Student: The target is a response regulatory domain-containing protein from Xanthomonadaceae: MKPIRILLIEDNSTDAELIGFELEDAGIHCELVRVELRQELETALERHDWTLAICDSRLPGLGGEDAFALIRQTLPQLPVLFCTGGETDPESPLATTISQAHGHISKDCLSELVPAILKLRLF

The starting binder is a nanobody, numbered sequentially along its chain: QVQLVESGGGSVQAGGSLRLSCAASGRTSSLHVMAWFRQAPGKERENVAVIILRYGVTYYAESVKGRFTISRDNAKNTVYLQMNSLKPEDTAVYYCAAGRLLGYNLPEPEDYDYWGQGTQVTVSS

Backbone model:
């Protein structure tokens, strides 16, 4: 069985752990690799075997817009799901960026994460 | 262990309908996916429909889309296959399968941990 290879852009270790537990509880056979800094993201994007990326909108020194732009420039076919806490100003550039992604999940509703992942699969 | 028991097979005229049931018993809390497969004489076993148990997400073979519906009764650990507008080409033994994991692709037959004994469906002209 081929694993789902997930690039997780998340600086909060607790949030990363909760995402990992949600995937495990749903029976997802996956490789989950976490990055939290721009340079780590740049290095991870050298791999071409990612299935999807999960991105937080607020990272130290790397905004969600910048992370999304870097992914789109480097691996334009890689689906991106935003998984965010808090509210986003609907008129902000960040809200526009999130609307361009393949999906958006609230950290308060992680039960929606796996359904969003399953919707990305082209069978 | 998990045991799967199919029921609801039989004979029907083309254009008719049948509903298959698959009752799961045993350690069913470990299951994340259930599916229907079918095998016609002289052919390989093929996937018909898949349901992801926790979320109700479904997938269908192209040959059955719009005619077949897979569903689940949460209270009874039972999965159904509603087969409408049946064609002679749907004649096969239908198997229920269940699995513990989901990977990159839809699970192939070798990825399913448990299988039922099969139920015959015969569609006559």
């Amino acid at each position: 069985m081929k694993p789902i290879r997930i690039l997780l852009i998340e600086d909060n270790s607790t949030d990363a752990e909760l995402i990992g537990f949600e995937l495990e509880d749903a029976g997802i056979h996956c490789e989950l690799v976490r990055v939290e800094l721009r340079q780590e993201l740049e290095t991870a994007l050298e791999r071409h075997d990612w299935t999807l990326a999960i991105c937080d909108s607020r990272l130290p020194g790397l905004g969600g817009e910048d992370a999304f732009a870097l992914i789109r420039q480097t691996l334009p076919q890689l689906p991106v799901l935003f998984c965010t806490g808090g509210e986003t100003d609907p008129e902000s550039p960040l809200a526009t960026t999130i609307s361009q992604a393949h999906g958006h999940i609230s950290k308060d509703c992680l039960s929606e994460l796996v359904p969003a992942i399953l919707k990305l699969r082209l069978f | 262990q998990v045991q799967l028991v199919e029921s609801g097979g039989g004979s029907v005229q083309a254009g008719g309908s049948l509903r298959l049931s698959c009752a799961a018993s045993g350690r069913t809390s470990s299951l994340h996916v259930m599916a229907w497969f079918r095998q016609a004489p002289g052919k390989e076993r093929e996937n018909v429909a898949v349901i992801i148990l926790r979320y109700g997400v479904t997938y269908y073979a192209e040959s059955v889309k719009g005619r077949f519906t897979i569903s689940r009764d949460n209270a009874k650990n039972t999965v159904y296959l509603q087969m409408n507008s049946l064609k002679p080409e749907d004649t096969a033994v239908y198997y229920c399968a269940a699995g513990r994991l989901l990977g990159y692709n839809l699970p192939e037959p070798e990825d399913y941990d448990y299988w039922g004994q099969g139920t015959q469906v015969t569609v006559s002209s």

Tutor: Every structure and binding outcome here comes from computation rather than experiment.

Student: Would L106F, in CDR3, strengthen the binder's grip?

Tutor: No, it is predicted to weaken the grip. Phe106 rests against target Phe123 as leucine does, but the backbones of binder Tyr104 and Asn105 lose their hydrogen bonds to target Arg121, and binder Arg54 stops packing against target Asp25. The rigid ring may displace the loop. Leu106 stays.

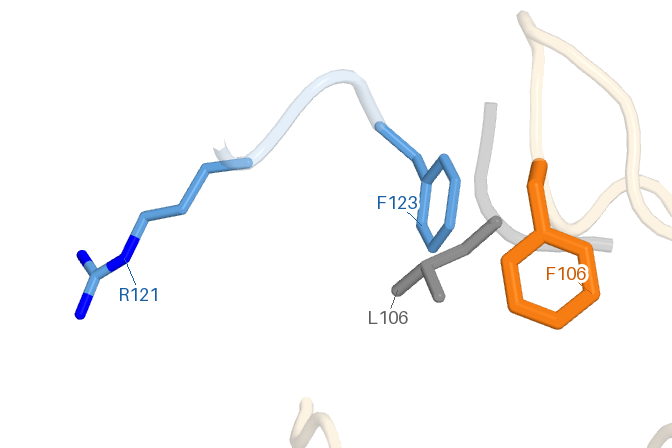
L106F beside target Arg121 and Phe123, with the old side chain gray, the new one orange and target residues blue. Here and below, any dashes link polar atoms that lie close in one sampled model; the text counts only contacts that most of the models share.

Student: Does H32R with G103V compromise recognition of the target?

Tutor: Yes, predicted recognition suffers badly. In the baseline, His32 in CDR1 touches target Ala26 and Gly27, and the backbone of Gly103 in CDR3 hydrogen-bonds to target Arg121. The mutant cannot be placed reliably, so its contacts are unknown, and either change could be responsible.

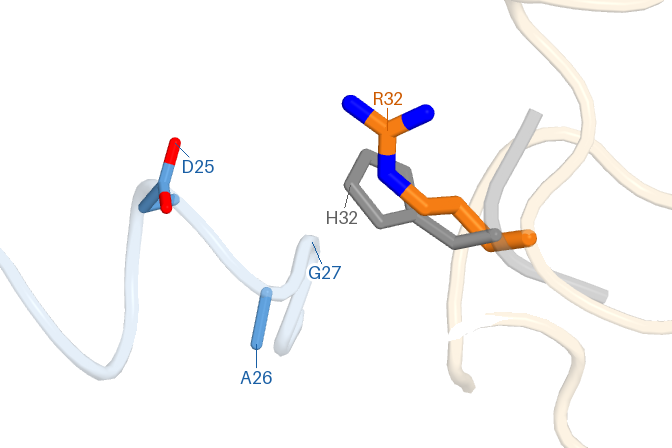
H32R near target Asp25, Ala26 and Gly27.

Student: What consequence do R54N and Y55W, in CDR2, have for binding?

Tutor: Modelled binding becomes much weaker. Binder Arg54 forms a salt bridge with target Glu22 and a hydrogen bond to the Asp25 backbone, whereas the shorter, neutral Asn54 finds no lasting partner. Trp55 keeps tyrosine's contacts with target Ala26, Val114 and Pro115 and adds Leu118, but CDR3 loses its backbone bonds to target Arg121. Neither change is kept.

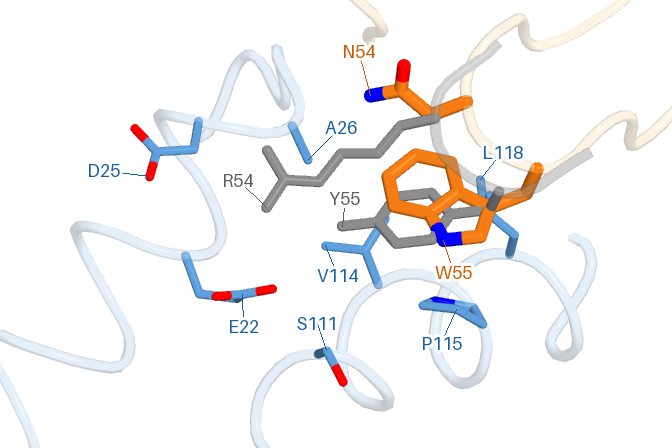
R54N and Y55W with target Glu22, Asp25, Ala26, Val114, Pro115 and Leu118.

Student: How does the mutant with R54W and Y59N stack up against the baseline?

Tutor: Far behind it in predicted binding. It removes both the charge that pairs with target Glu22 and the CDR2 ring that lies against target Phe123. Either loss might matter, but no dependable arrangement of the complex emerges to explain the result.

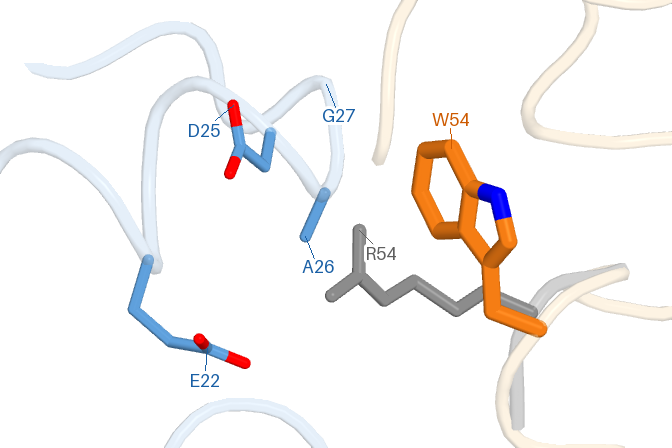
R54W laid onto the earlier design's pose, near target Glu22, Asp25, Ala26 and Gly27.

Student: Should Y55I with L102S go into affinity maturation?

Tutor: No, the pair is expected to undermine binding severely. Binder Tyr55 covers target Ala26, Val114 and Pro115, while Leu102 in CDR3 touches target Ile28 and pairs its backbone with those of Gly27 and His29. The mutant's placement is uncertain, plausibly because both changes remove nonpolar surface.

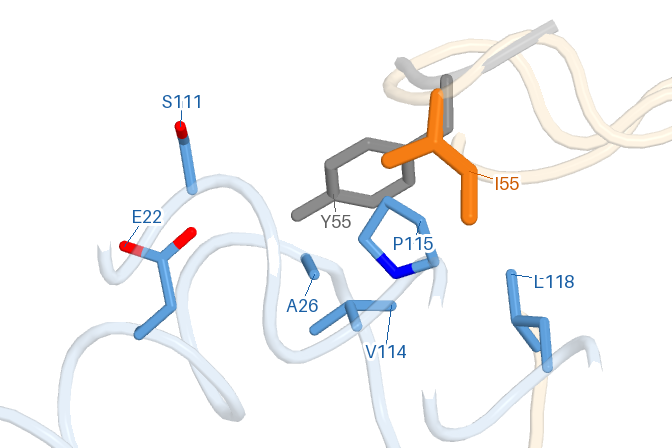
Y55I laid onto the earlier design's pose, near target Ala26, Val114, Pro115 and Leu118.

Student: Would the Y104A mutant bind more weakly than the baseline, or more strongly?

Tutor: More strongly, by prediction, so it becomes the baseline. Ala104 keeps the backbone hydrogen bond and packing with target Lys2, and trades Thr51 for Ile4. A methyl group may fit more easily here than a ring. The gain comes despite losing CDR3's bonds to target Arg121 and binder Arg54's salt bridge, so those appear dispensable.

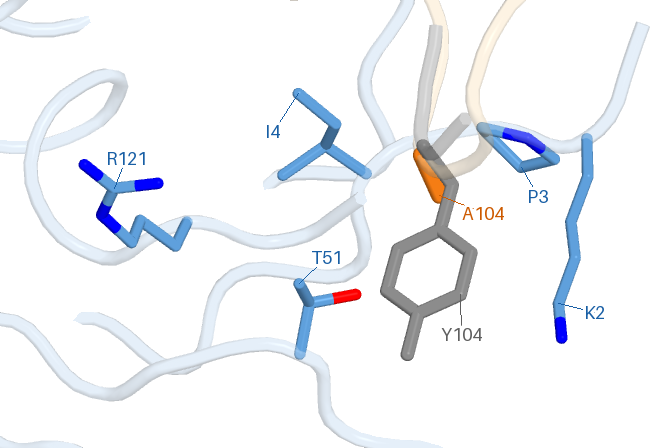
Y104A among target Lys2, Ile4, Thr51 and Arg121.

Student: Would Y55W with D111N strengthen the grip?

Tutor: Yes, computed binding strengthens, and both changes carry forward. Tyr55 touches target Val114 and Pro115 in this baseline; the broader Trp55 also reaches Ala26 and Leu118. Asn111 in CDR3 touches target Met1 as aspartate does. Binder Arg54 loses its bond to target Asp25, and binder Val57 leaves target Leu118. Wider nonpolar coverage may help, but so may removing the charge.

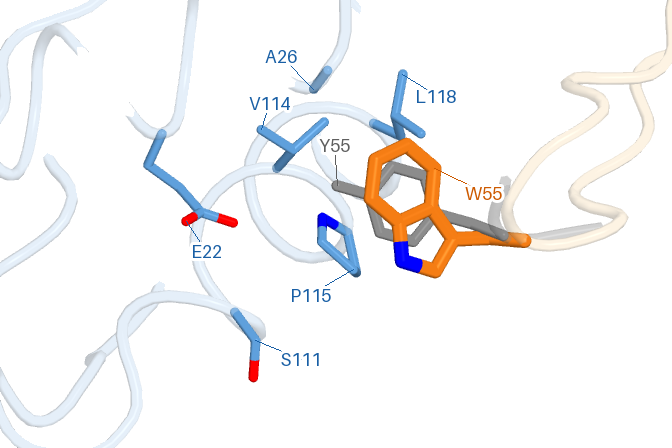
Y55W with target Ala26, Val114, Pro115 and Leu118.

Student: Does I52A with Y59R compromise recognition?

Tutor: Yes, heavily, according to the prediction, which finds no convincing bound position. Binder Ile52 only grazes target Leu118, while Tyr59 hydrogen-bonds to that residue's backbone and leans on target Phe123. Shrinking one side chain and charging the other probably suits this nonpolar patch poorly.

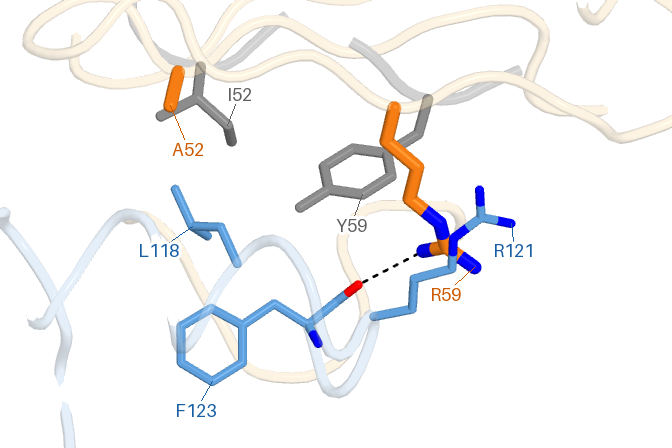
I52A and Y59R near target Leu118, Arg121 and Phe123.

Student: What does A104L do to binding?

Tutor: Predicted binding becomes much weaker. Leu104 still touches target Ile4 and reaches Ile117 and Leu122, but gives up both the packing and the backbone hydrogen bond with Lys2. Accommodating the larger side chain seems to pull the loop away from its backbone partner.

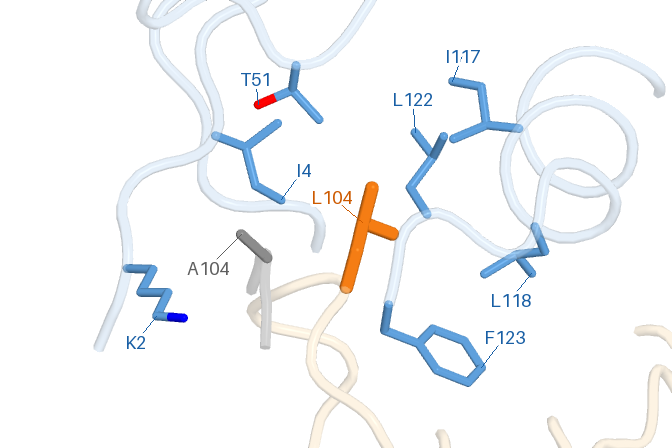
A104L among target Lys2, Ile4, Ile117 and Leu122.

Student: How does L102Y with E110Q compare with the baseline?

Tutor: It falls far behind in modelled binding, with no trustworthy placement. Binder Leu102 sits against target Gly27 and Ile28, while binder Glu110 merely brushes target Met1. I suspect the tyrosine crowds the backbone pairing with target Gly27 and His29, though this mutant cannot separate the changes.

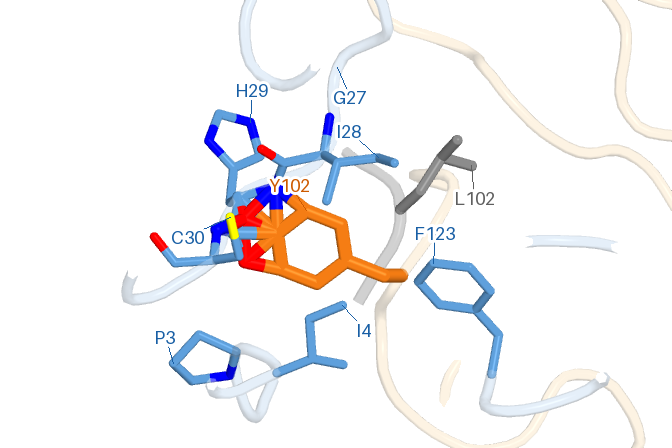
L102Y near target Gly27, Ile28 and His29.

Student: Should W55Y with A104I go into affinity maturation?

Tutor: No, together they lower predicted binding. Tyr55 touches the same target residues as tryptophan, and Ile104 keeps target Lys2 and Ile4 while adding Leu122. Binder His32 and Arg54 even gain hydrogen bonds to the target's Asp25 backbone. The contacts do not explain the decline, a reminder that more contacts need not mean a better fit.

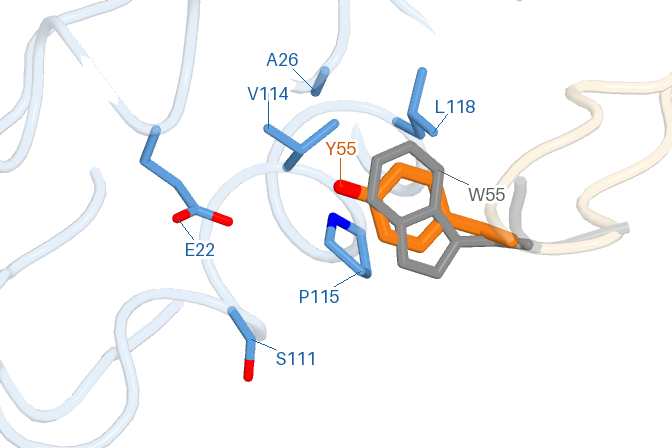
W55Y with target Ala26, Val114, Pro115 and Leu118.

Student: Would the mutant with L102I and L106M bind more weakly or more strongly?

Tutor: More strongly, the prediction says, and both changes join the baseline. Ile102 keeps the backbone bonds to target Gly27 and His29 and the contact with Ile28, though it no longer packs against Gly27. Met106 stays on target Phe123, and binder Val57 regains target Leu118. Isoleucine's branching may favor an extended backbone, or flexible methionine may settle better against the ring; the credit belongs to the pair.

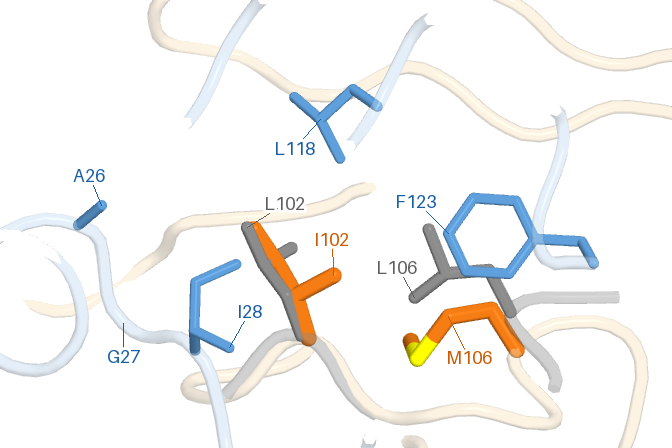
L102I and L106M with target Gly27, Ile28, Leu118 and Phe123.

Student: Would I102S tighten the grip?

Tutor: No, the computed grip weakens sharply, and the binder has no well-defined position. Serine could in principle make the same backbone bonds to target Gly27 and His29, but lacks isoleucine's nonpolar bulk against Ile28. This lone change suggests that the pairing needs side-chain support.

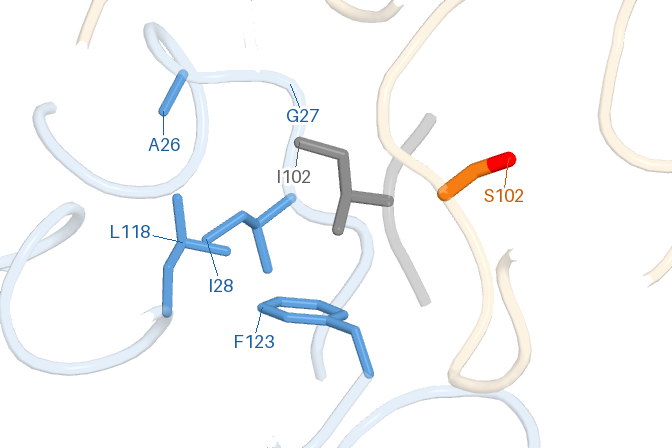
I102S near target Ala26, Gly27 and Ile28.

Student: Does H32Y with I102L compromise recognition?

Tutor: Yes, predicted recognition declines. Tyr32 keeps histidine's contacts with target Ala26 and Gly27 and adds a hydrogen bond to the Asp25 backbone. Leu102 preserves the backbone pairing and touches target Gly27 as well as Ile28. Nothing in these contacts accounts for the loss.

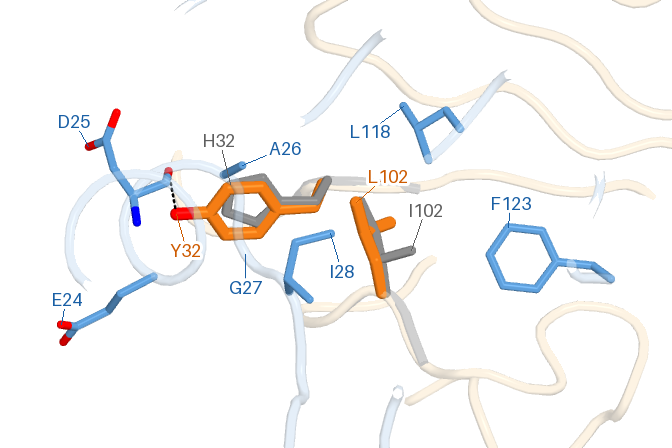
H32Y and I102L with target Asp25, Ala26, Gly27 and Ile28.

Student: What consequence do A104I and M106I have?

Tutor: Binding is expected to become much weaker. Ile104 retains alanine's contacts and adds target Thr51 and Leu122, while Ile106 still meets target Phe123. Crowding at 104 would fit the earlier mutants, although a branched side chain at 106 may contribute too.

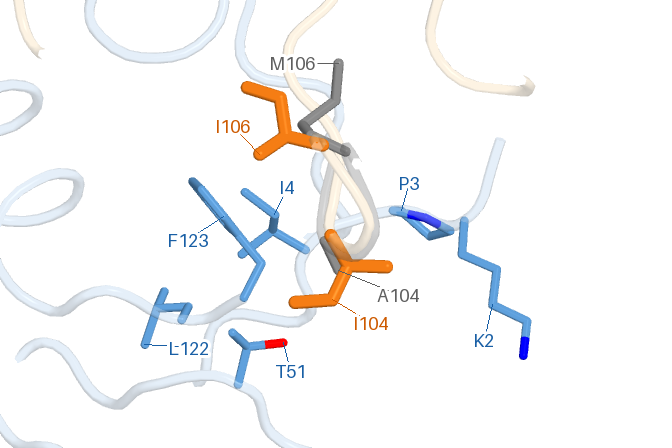
A104I and M106I among target Lys2, Ile4, Thr51, Leu122 and Phe123.

Student: How does I102L with M106V stack up against the baseline?

Tutor: Behind it in computed binding. Leu102 keeps the backbone pairing and its contact with target Ile28, and Val106 still touches target Phe123. With the partners unchanged, the cause is unclear, though the shorter valine may cover the ring less well.

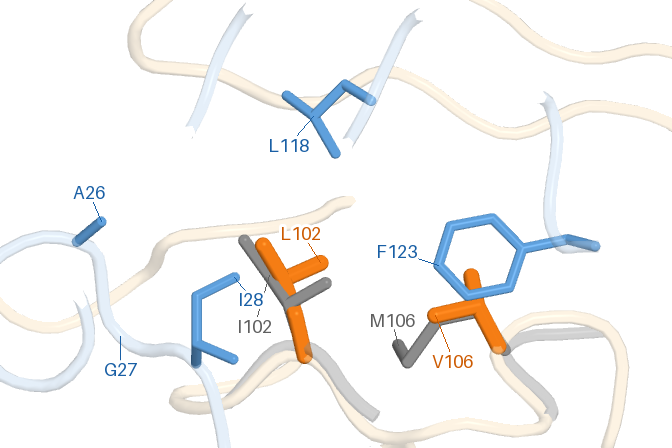
I102L and M106V with target Gly27, Ile28 and Phe123.

Student: Should A104V go into affinity maturation?

Tutor: No, it is predicted to undermine binding. Val104 keeps the backbone bond to target Lys2 and the contact with Ile4, but no longer packs against Lys2. Even this modest enlargement seems to fit less well than alanine.

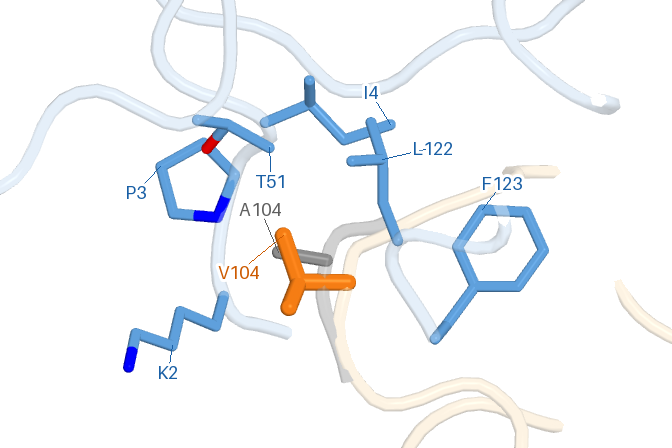
A104V near target Lys2, Pro3 and Ile4.

Student: Would the Y59F mutant bind more weakly or more strongly?

Tutor: Probably neither; predicted binding is roughly equal, so Tyr59 stays. Removing the hydroxyl removes the hydrogen bond to the target's Leu118 backbone, but Phe59 still lies against target Phe123 and also touches Arg121. The ring may matter more than the hydroxyl, or the new contact may compensate.

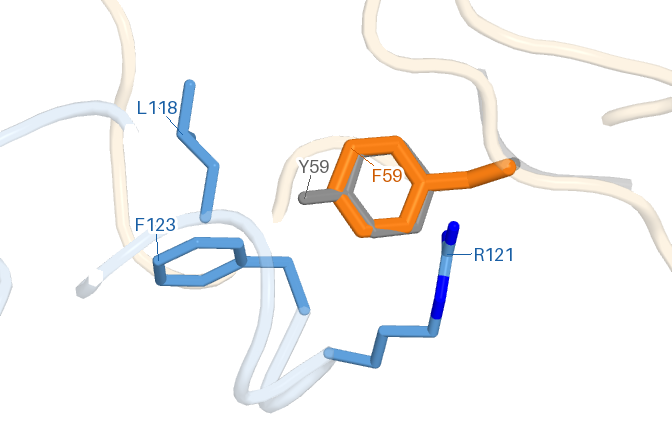
Y59F beside target Leu118, Arg121 and Phe123.

Student: Which design is best overall?

Tutor: The one carrying Y55W, L102I, Y104A, L106M and D111N. Its interface is modelled with confidence, and its predicted binding is far better than the starting design's: QVQLVESGGGSVQAGGSLRLSCAASGRTSSLHVMAWFRQAPGKERENVAVIILRWGVTYYAESVKGRFTISRDNAKNTVYLQMNSLKPEDTAVYYCAAGRLIGANMPEPENYDYWGQGTQVTVSS

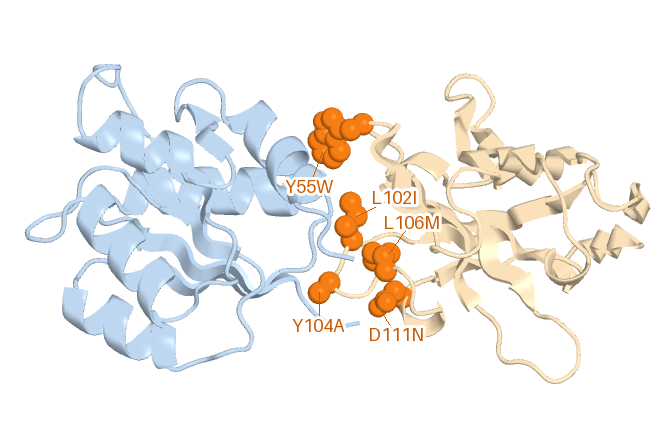
The final complex, with the target pale blue, the binder pale orange and side chains that differ from the start as orange spheres.

Student: What does this target want from a binder?

Tutor: The predictions favor backbone pairing supported by closely fitting nonpolar side chains. In CDR3, position 102 pairs with target Gly27 and His29 and suits an aliphatic residue against Ile28. Binder position 104 pairs with target Lys2 and does best as alanine. Position 106 meets target Phe123, with methionine favored when combined with Ile102. Binder Leu101 and Asn111 cover target Met1.

In CDR2, they favor an aromatic residue at 55 over target Ala26, Val114, Pro115 and Leu118, with tryptophan preferred alongside binder Asn111. Tyrosine or phenylalanine serves at 59 against target Phe123. Binder Ile52 and Val57 add packing against target Leu118, and binder His32 lies over target Ala26 and Gly27.

They disfavor the larger side chains tried at 104, serine at 102 and phenylalanine at 106. Paired changes also caution against tyrosine at 102 and against losing the rings at 55 or 59. Hydrogen bonds to target Asp25 or Arg121 and the salt bridge to Glu22 appear less important than keeping the CDR3 backbone seated.